Student: The site on GrdX, a protein from an unclassified Aminobacterium, mixes aromatic rings and charged side chains with exposed loop backbone. How does one antibody Fv satisfy all three?

Tutor: Rings generally want close nonpolar packing, charges want countercharges, and backbone wants hydrogen bonds. Every structure and effect on binding here is a computed estimate, not a measurement.

Student: Here is the target sequence: MRILSNNPRVISAFSQAESIKGSASLVLEFARKYIHVGFVLFAHPLAGNARLCRNPYRSVVLDGPQNEVCARSVLWIDDAIERLSRGQFDSDIAKQDDYSFIDYDLLLSTIRLNIT

And here is the starting Fv: VH: DVQLQESGPSLVKPSQTLSLTCSVTGDLVGNRIWSWIRKFPGNRLEYMGYVFDPELLDYNPSLKSRISITRDTSKNQYYLDLNSVTTEDTATYYCANNNFYYWGQGTLVTVSA VL: DIVLTQSPATLSVTPGNSVSLSCRASQSFSLSLHWYQQKSHESPRLLIKAVSTRASGIPSRFSGSGSGTDFTLSINSVETEDFGMYFCQQDYDEVVTFGGGTKLEIK

Predicted starting complex, target first:
């Protein structure tokens, strides 16, 4: 299991998580690179709600690597990158802690659904 | 278990290019983000930059485009090239992963005429 | 760039006593502050991540705290193996920076 994140809550909770310094879009660009070397997405990066596109924090969970590139993961990551490019992140400092928690909670849900 | 080891010259003349190699074991170099850090005399640490691949990398602005970090997946190595060195580049150079959990042993490079 | 100012520069302590090391940031942030130990002739070793989370294998006598611009590494009952350099590091903005370090030495 590999975790890519710009979210300090996630980096604190998962010692092996890789910290990406930058926007949520940069996290997805790194995830895309990992997919093309054989990593596989646990879930669509924007699963659950289109309003998540405004969250400045993003965490991605990957499995593998495997020998072949996962076509579904390529489709999911490309869709997610394109959807994030259409909007703007909410830069309100007062909401950063709530956004950080929301991203973290969704990450935990994704892990639980895929590790049973 | 990831292990990192720096190699390269211990003495470089001013105006030359400092070239270092980091050999990676326990993971594929293409499967992780890798960094270089240096420690100056007087114990000041400086982050130099990271590489994932030629299209996804970043450098500390203080190094003013004289730095290049590259990788070779067939040798499982990544590299530091620092151009036009001066005595101010004398430091111990470390390779590390991008969250600084794994570190090499460090290699002292002295820049001197 | 975010400047991290560590104080004191040198801290002399008798083994068994407790100490606190300070790291002050030029900008306010949370959770993006980490602590490293470096002993003579060794590479840096991660001690504390995200202000207060001990890295794997780090003894419980090490603890971290702080928020905003002021961060503290505490060592309860210093042991002889703890002497060396301590650095704070931030990864809040795009340019990673380290503090100037605190040397912990035997009194």
């Amino acid at each position: 299991m590999r975790i890519l994140s710009n979210n300090p809550r996630v980096i604190s909770a998962f010692s092996q998580a890789e910290s990406i310094k930058g926007s949520a879009s940069l996290v997805l660009e790194f995830a895309r690179k990992y997919i093309h070397v054989g990593f596989v997405l646990f879930a669509h990066p924007l699963a659950g709600n289109a309003r998540l596109c405004r969250n400045p924090y993003r965490s991605v969970v990957l499995d593998g690597p495997q020998n072949e590139v996962c076509a579904r993961s390529v489709l999911w990551i490309d869709d997610a990158i394109e959807r994030l490019s259409r909007g703007q992140f909410d830069s309100d400092i007062a909401k950063q802690d709530d956004y950080s928690f929301i991203d973290y909670d969704l990450l935990l849900s994704t892990i639980r659904l895929n590790i049973t | 278990d990831v292990q990192l080891q720096e190699s390269g010259p211990s003495l470089v003349k001013p105006s030359q290019t400092l070239s270092l190699t980091c050999s990676v074991t326990g993971d594929l170099v293409g499967n992780r983000i890798w960094s270089w850090i240096r420690k100056f005399p007087g114990n000041r640490l400086e982050y130099m930059g990271y590489v994932f691949d030629p299209e996804l990398l970043d450098y500390n602005p203080s190094l003013k485009s004289r730095i290049s970090i590259t990788r070779d997946t067939s040798k499982n190595q990544y590299y530091l090239d620092l151009n036009s060195v001066t005595t101010e580049d004398t430091a111990t150079y470390y390779c590390a992963n991008n969250n600084f959990y794994y570190w090499g042993q460090g290699t002292l490079v002295t820049v001197s005429a | 760039d975010i400047v991290l100012t560590q104080s004191p520069a040198t801290l002399s302590v008798t083994p068994g006593n407790s100490v606190s090391l300070s790291c002050r940031a030029s900008q306010s942030f949370s959770l993006s502050l980490h602590w490293y130990q470096q002993k003579s002739h060794e590479s840096p070793r991660l001690l504390i991540k995200a202000v207060s989370t001990r890295a794997s294998g780090i003894p419980s006598r090490f603890s971290g705290s702080g928020s905003g611009t002021d961060f503290t590494l505490s060592i309860n009952s210093v042991e002889t193996e703890d002497f060396g350099m301590y650095f704070c590091q931030q990864d809040y903005d795009e340019v990673v920076t380290f503090g100037g370090g605190t040397k912990l030495e035997i009194k």

Numbering is sequential along each chain. What touches what?

Tutor: Residues marked VH or VL are the binder's, and all others are the target's. VH covers a helical patch of Phe30, Lys33 and Tyr34, and reaches Arg2 and the loop around Ala17. VL meets Pro8, Ser12 and Lys21. Each design is compared with the reference, the best so far, which is initially this Fv.

Student: Suppose we introduce VH Leu56→Ile. What happens to binding?

Tutor: Predicted binding drops sharply. VH Leu56, in CDR-H2, rests against Phe30 and Lys33, whereas the variant has no reliably placed complex. Isoleucine is just as greasy but branches nearer the backbone, so shape probably matters here.

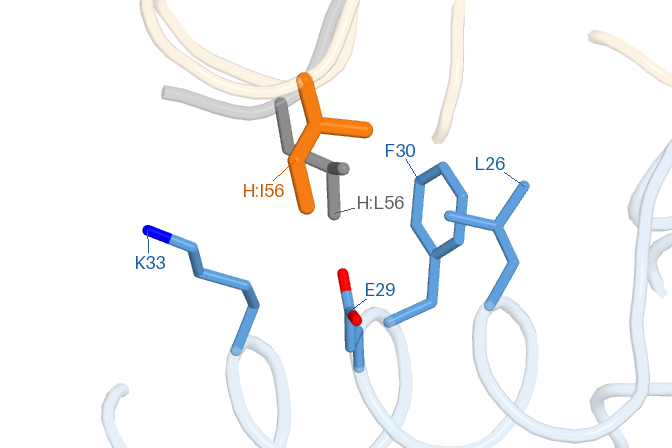
VH Leu56→Ile near Phe30 and Lys33, with the old side chain gray, the new one orange and target residues blue. The close-ups each come from a single predicted structure, whose polar contacts are dashed; the text goes by what most predictions agree on, which may be fewer bonds.

Student: Could VH Tyr50→Thr boost affinity?

Tutor: No, it is predicted to reduce it greatly. VH Tyr50, also in CDR-H2, lies against Phe30, and with threonine the docking becomes uncertain. A short side chain presumably cannot cover the ring as tyrosine does.

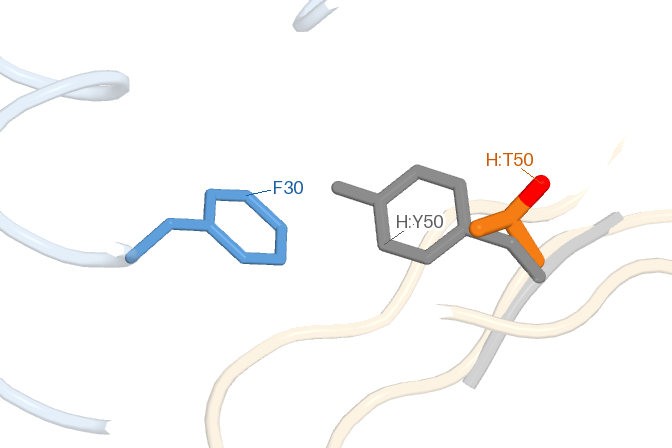
VH Tyr50→Thr beside Phe30.

Student: With VH Phe52→Ile, would you call the binder stronger or weaker?

Tutor: Much weaker, by prediction. VH Phe52 touches Phe30, Lys33 and Tyr34 together from CDR-H2. The isoleucine variant yields no trustworthy arrangement, perhaps because it lacks a broad, flat face to span them.

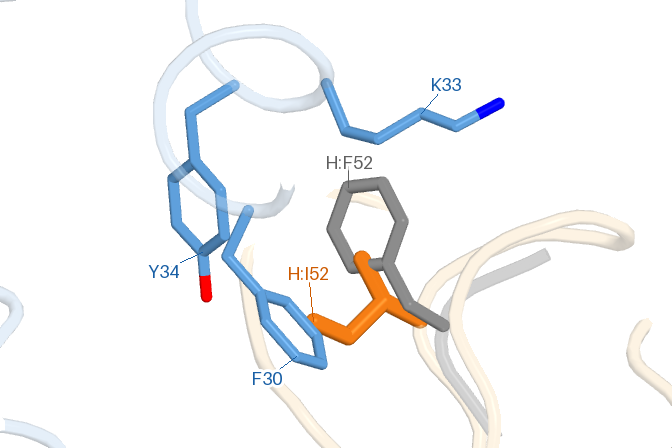
VH Phe52→Ile laid onto the reference pose, with Phe30, Lys33 and Tyr34.

Student: And what happens with VH Phe52→Leu?

Tutor: Modelled binding again falls steeply, with no dependable pose to replace the ring's contacts. Two differently branched side chains fare alike, which suggests that hydrophobicity cannot stand in for the ring's size and shape.

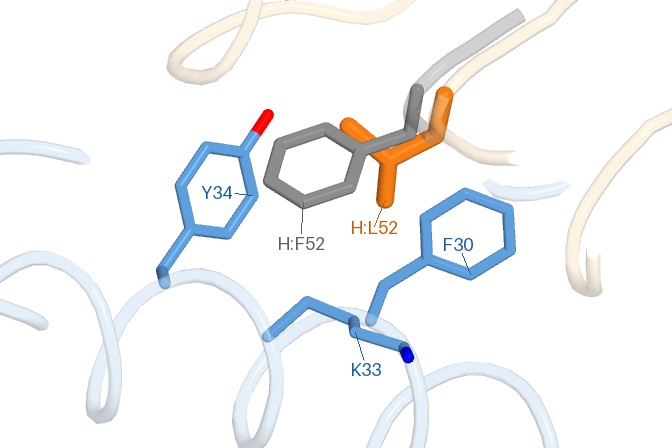
VH Phe52→Leu with Phe30, Lys33 and Tyr34.

Student: Could VH Leu56→Arg strengthen binding?

Tutor: No, a large loss is expected. Leucine's packing on Phe30 and Lys33 gives way to an unresolved interface. Arginine might repel Lys33, but neutral isoleucine does badly too, so the shared explanation is probably loss of leucine's particular fit.

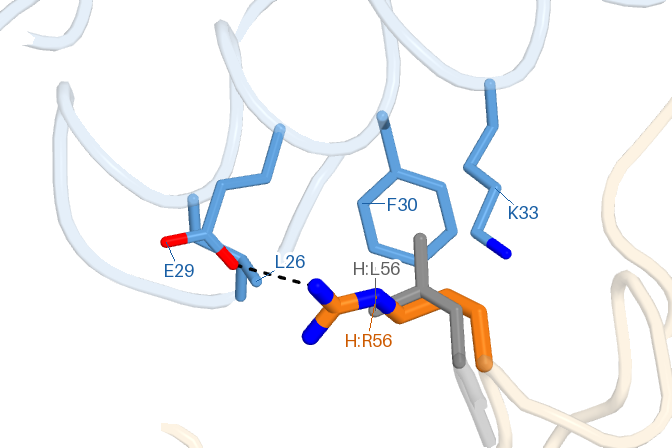
VH Leu56→Arg near Glu29, Phe30 and Lys33.

Student: Would VH Ile33→Leu make a stronger or weaker binder?

Tutor: Far weaker in the prediction. VH Ile33 meets Phe30 from CDR-H1, and its isomer leaves the complex without a convincing pose. The surroundings of Phe30 seem sensitive even to a shifted branch. None of these substitutions is kept.

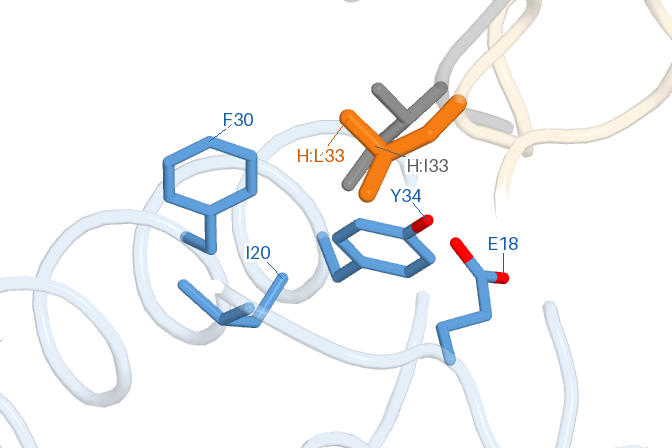
VH Ile33→Leu among Glu18, Ile20, Phe30 and Tyr34.

Student: Suppose we introduce VH Asn31→His + VL Tyr92→Phe. What happens?

Tutor: Predicted binding increases, and this design becomes the reference. In CDR-H1, VH Asn31 makes a backbone hydrogen bond to Arg2 and touches Phe39. Histidine keeps both and also lies against Val37 and Pro65, a nonpolar surface that plausibly suits a ring. In CDR-L3, VL Tyr92 only grazes Gln96, and phenylalanine has no lasting target contact. The added packing is an appealing explanation, but the substitutions arrive together, so neither can take the credit.

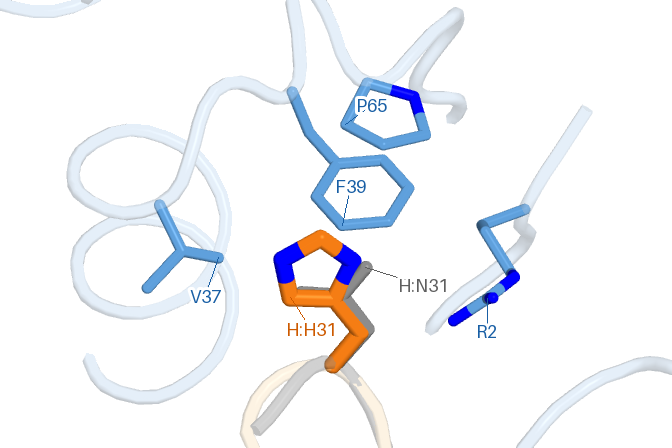
VH Asn31→His with Arg2, Val37, Phe39 and Pro65.

Student: Could VH Asn99→Ser improve on that?

Tutor: No, modelled binding is reduced, so asparagine stays. VH Asn99, in CDR-H3, hydrogen-bonds to the backbone of Ala17, while serine scarcely reaches that residue. Serine is polar too, but probably too short to make the bond.

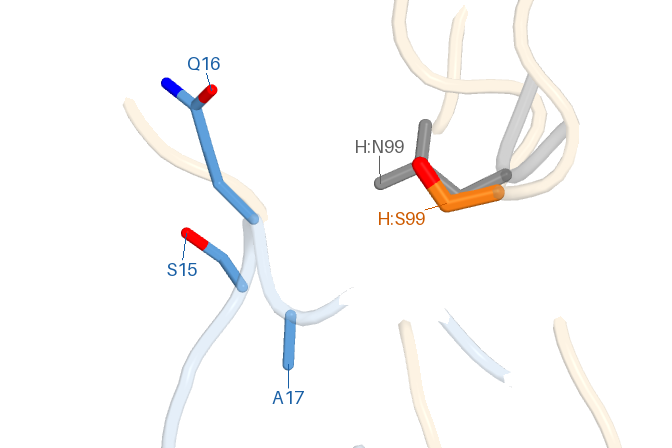
VH Asn99→Ser beside Ser15, Gln16 and Ala17.

Student: Is VL Leu31→Asn stronger or weaker?

Tutor: Weaker, as computed, and it is dropped. VL Leu31, in CDR-L1, sits against Pro8, which asparagine only brushes. VH Tyr101 gains packing on Gln16, apparently without making up the difference. Proline's nonpolar ring seems to prefer a hydrophobic neighbor.

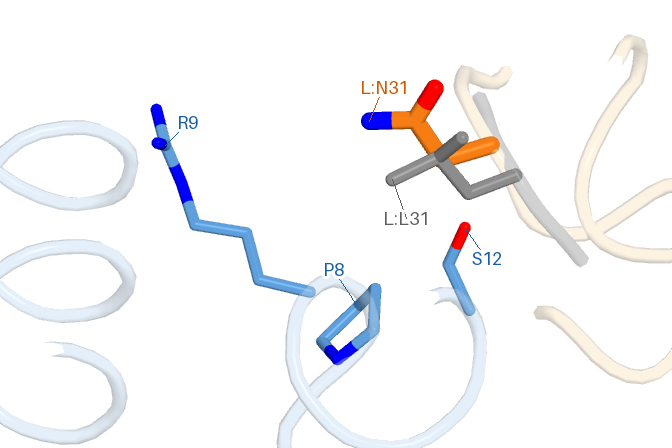
VL Leu31→Asn near Pro8, Arg9 and Ser12.

Student: What happens to binding if we introduce VH Arg32→Asp?

Tutor: It is predicted to stay about level, so the reference stands. VH Arg32, in CDR-H1, is close to the similarly positive Arg2. Aspartate removes that pairing but sits near the negative Glu18. The reversal may simply trade one repulsion for another.

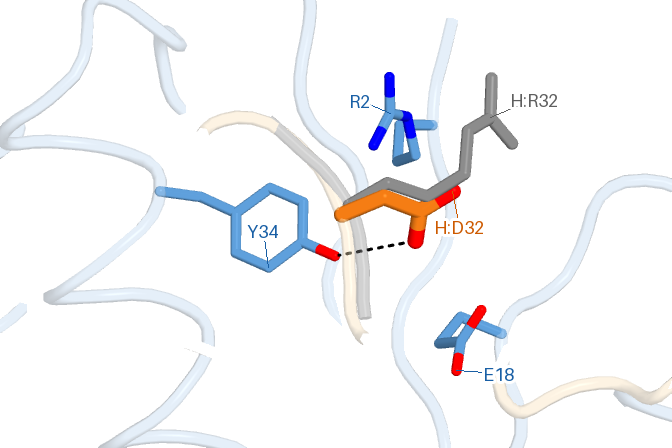
VH Arg32→Asp with Arg2, Glu18 and Tyr34.

Student: Could VH Asp58→His boost affinity?

Tutor: Yes, the prediction improves, and this becomes the reference. Neither side chain at this CDR-H2 position holds a steady contact with the target, so contacts do not explain the gain. An effect on the neighboring binding loop is conceivable, but only a guess.

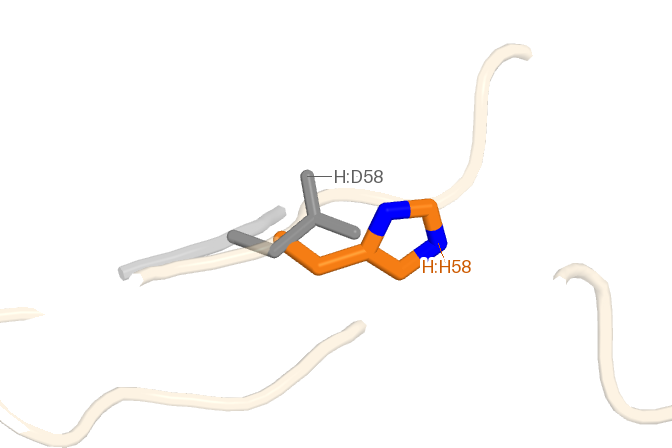
VH Asp58→His, with no target residue close enough to draw.

Student: Would you call VH Phe100→Leu stronger or weaker?

Tutor: Stronger by prediction, and it is carried into a new reference. Neither residue at this CDR-H3 position touches the target consistently, but contacts shift elsewhere. VH Asn99 gains a hydrogen bond to the backbone of Ser19 and loses one to that of Ser15, while VH Arg32 now packs against Arg2. The smaller side chain may let the loop settle differently.

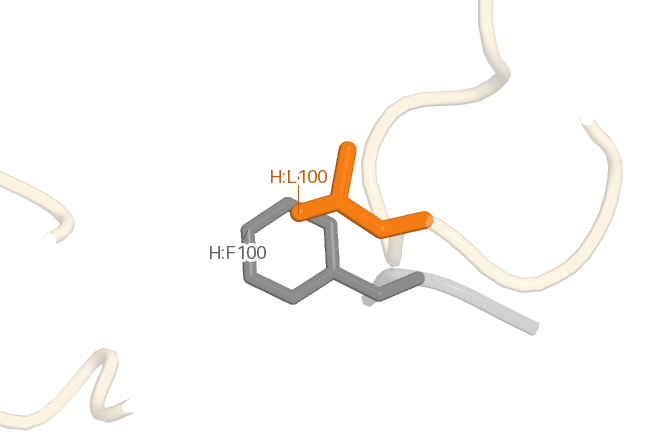
VH Phe100→Leu, with no target residue near enough to show.

Student: Suppose we introduce VL Leu31→Gly + VL Ser32→Tyr. What happens?

Tutor: Expected binding holds roughly steady, and the reference is unchanged. Glycine gives up most of leucine's contact with Pro8. Next door in CDR-L1, serine only skims Pro8, whereas tyrosine packs on it and hydrogen-bonds to the backbone of Asn6.

Elsewhere, VH Asn98 gains a backbone hydrogen bond to Lys21, VH Asn99 packs on Ser19, and VL Thr53 packs on Ser12, but VL Lys49 loses its bond to the Ser12 backbone. Tyrosine may take over leucine's job, though the pair cannot be separated.

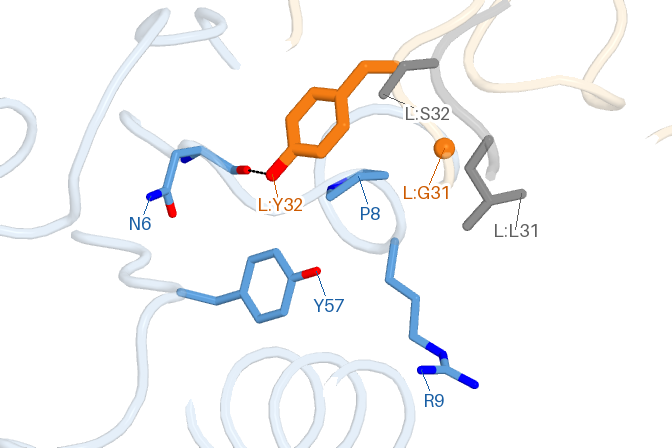
VL Leu31→Gly + VL Ser32→Tyr near Asn6, Pro8 and Arg9.

Student: Could VL Ala50→Asn strengthen binding?

Tutor: No, it is predicted to weaken it, so alanine stays. VL Ala50, in CDR-L2, rests on Ser12. Asparagine hydrogen-bonds to Ser12 and the Pro8 backbone and packs on Pro8, but VL Thr53 loses its own bond to Ser12. The larger amide may displace a better partner, and burying it means shedding water, so new bonds need not be a net gain.

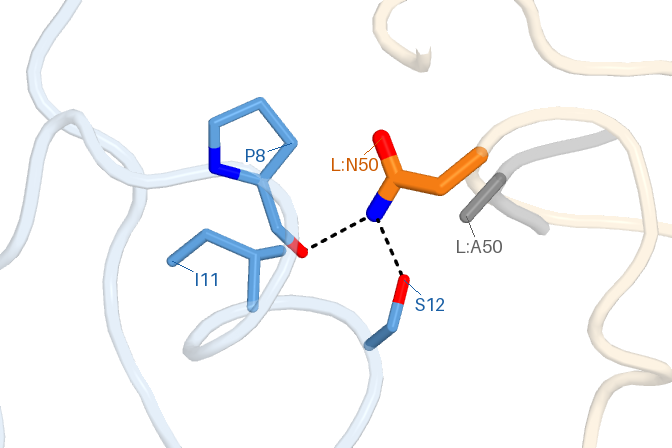
VL Ala50→Asn with Pro8, Ile11 and Ser12.

Student: With VL Phe92→Leu, is the binder stronger or weaker?

Tutor: Weaker in the model, and phenylalanine is retained. Neither side chain keeps a target contact, and VH Asn98 even gains a backbone hydrogen bond to Lys21. The contacts leave this loss unexplained, although the ring might support CDR-L3 internally.

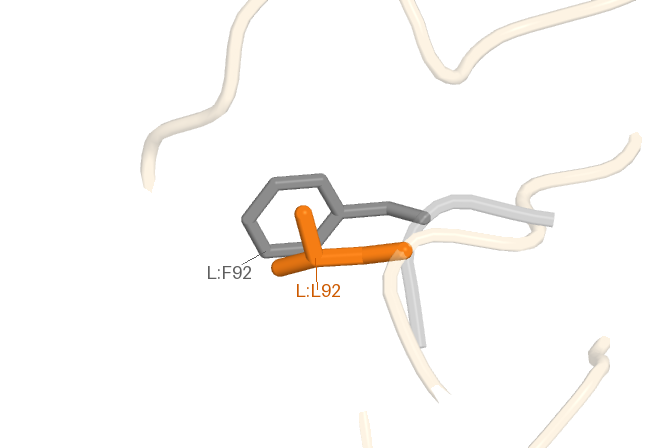
VL Phe92→Leu, with no target residue within drawing range.

Student: Which design is best overall?

Tutor: The one carrying VH Asn31→His + VH Asp58→His + VH Phe100→Leu + VL Tyr92→Phe. It is predicted to bind far better than the start, with a confidently modelled interface.

Its sequence is: VH: DVQLQESGPSLVKPSQTLSLTCSVTGDLVGHRIWSWIRKFPGNRLEYMGYVFDPELLHYNPSLKSRISITRDTSKNQYYLDLNSVTTEDTATYYCANNNLYYWGQGTLVTVSA VL: DIVLTQSPATLSVTPGNSVSLSCRASQSFSLSLHWYQQKSHESPRLLIKAVSTRASGIPSRFSGSGSGTDFTLSINSVETEDFGMYFCQQDFDEVVTFGGGTKLEIK

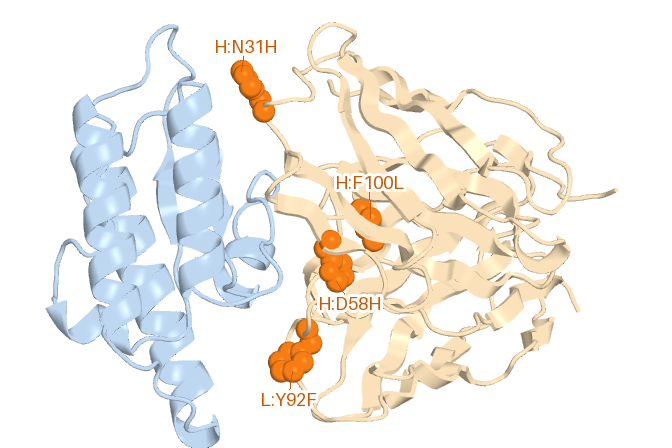
The final complex, with the target pale blue, the binder pale orange and side chains that differ from the start as orange spheres.

Student: So what does this target want from a binder?

Tutor: Above all, the predictions favor a closely fitted nonpolar cluster around Phe30: rings at VH Tyr50 and VH Phe52, with the specific shapes of VH Ile33 and VH Leu56. Beside it, VH Asp53 and VH Glu55 pair with Lys33, and VH Asp27 pairs with Arg2, though those acids are never varied.

They also favor an amide at VH Asn99 that reaches loop backbone, hydrophobic cover for Pro8 such as VL Leu31, and a small VL Ala50 that leaves Ser12 to VL Thr53. VH His31 covers Val37, Phe39 and Pro65, and is favored in combination with VL Phe92. VH His58 and VH Leu100 help without steady target contact.

On these predictions, avoid shrinking the rings or rebranching the side chains around Phe30, putting arginine at VH 56, shortening VH Asn99, uncovering Pro8, crowding Ser12, or replacing VL Phe92 with leucine. Reversing the charge at VH 32 offers no expected gain.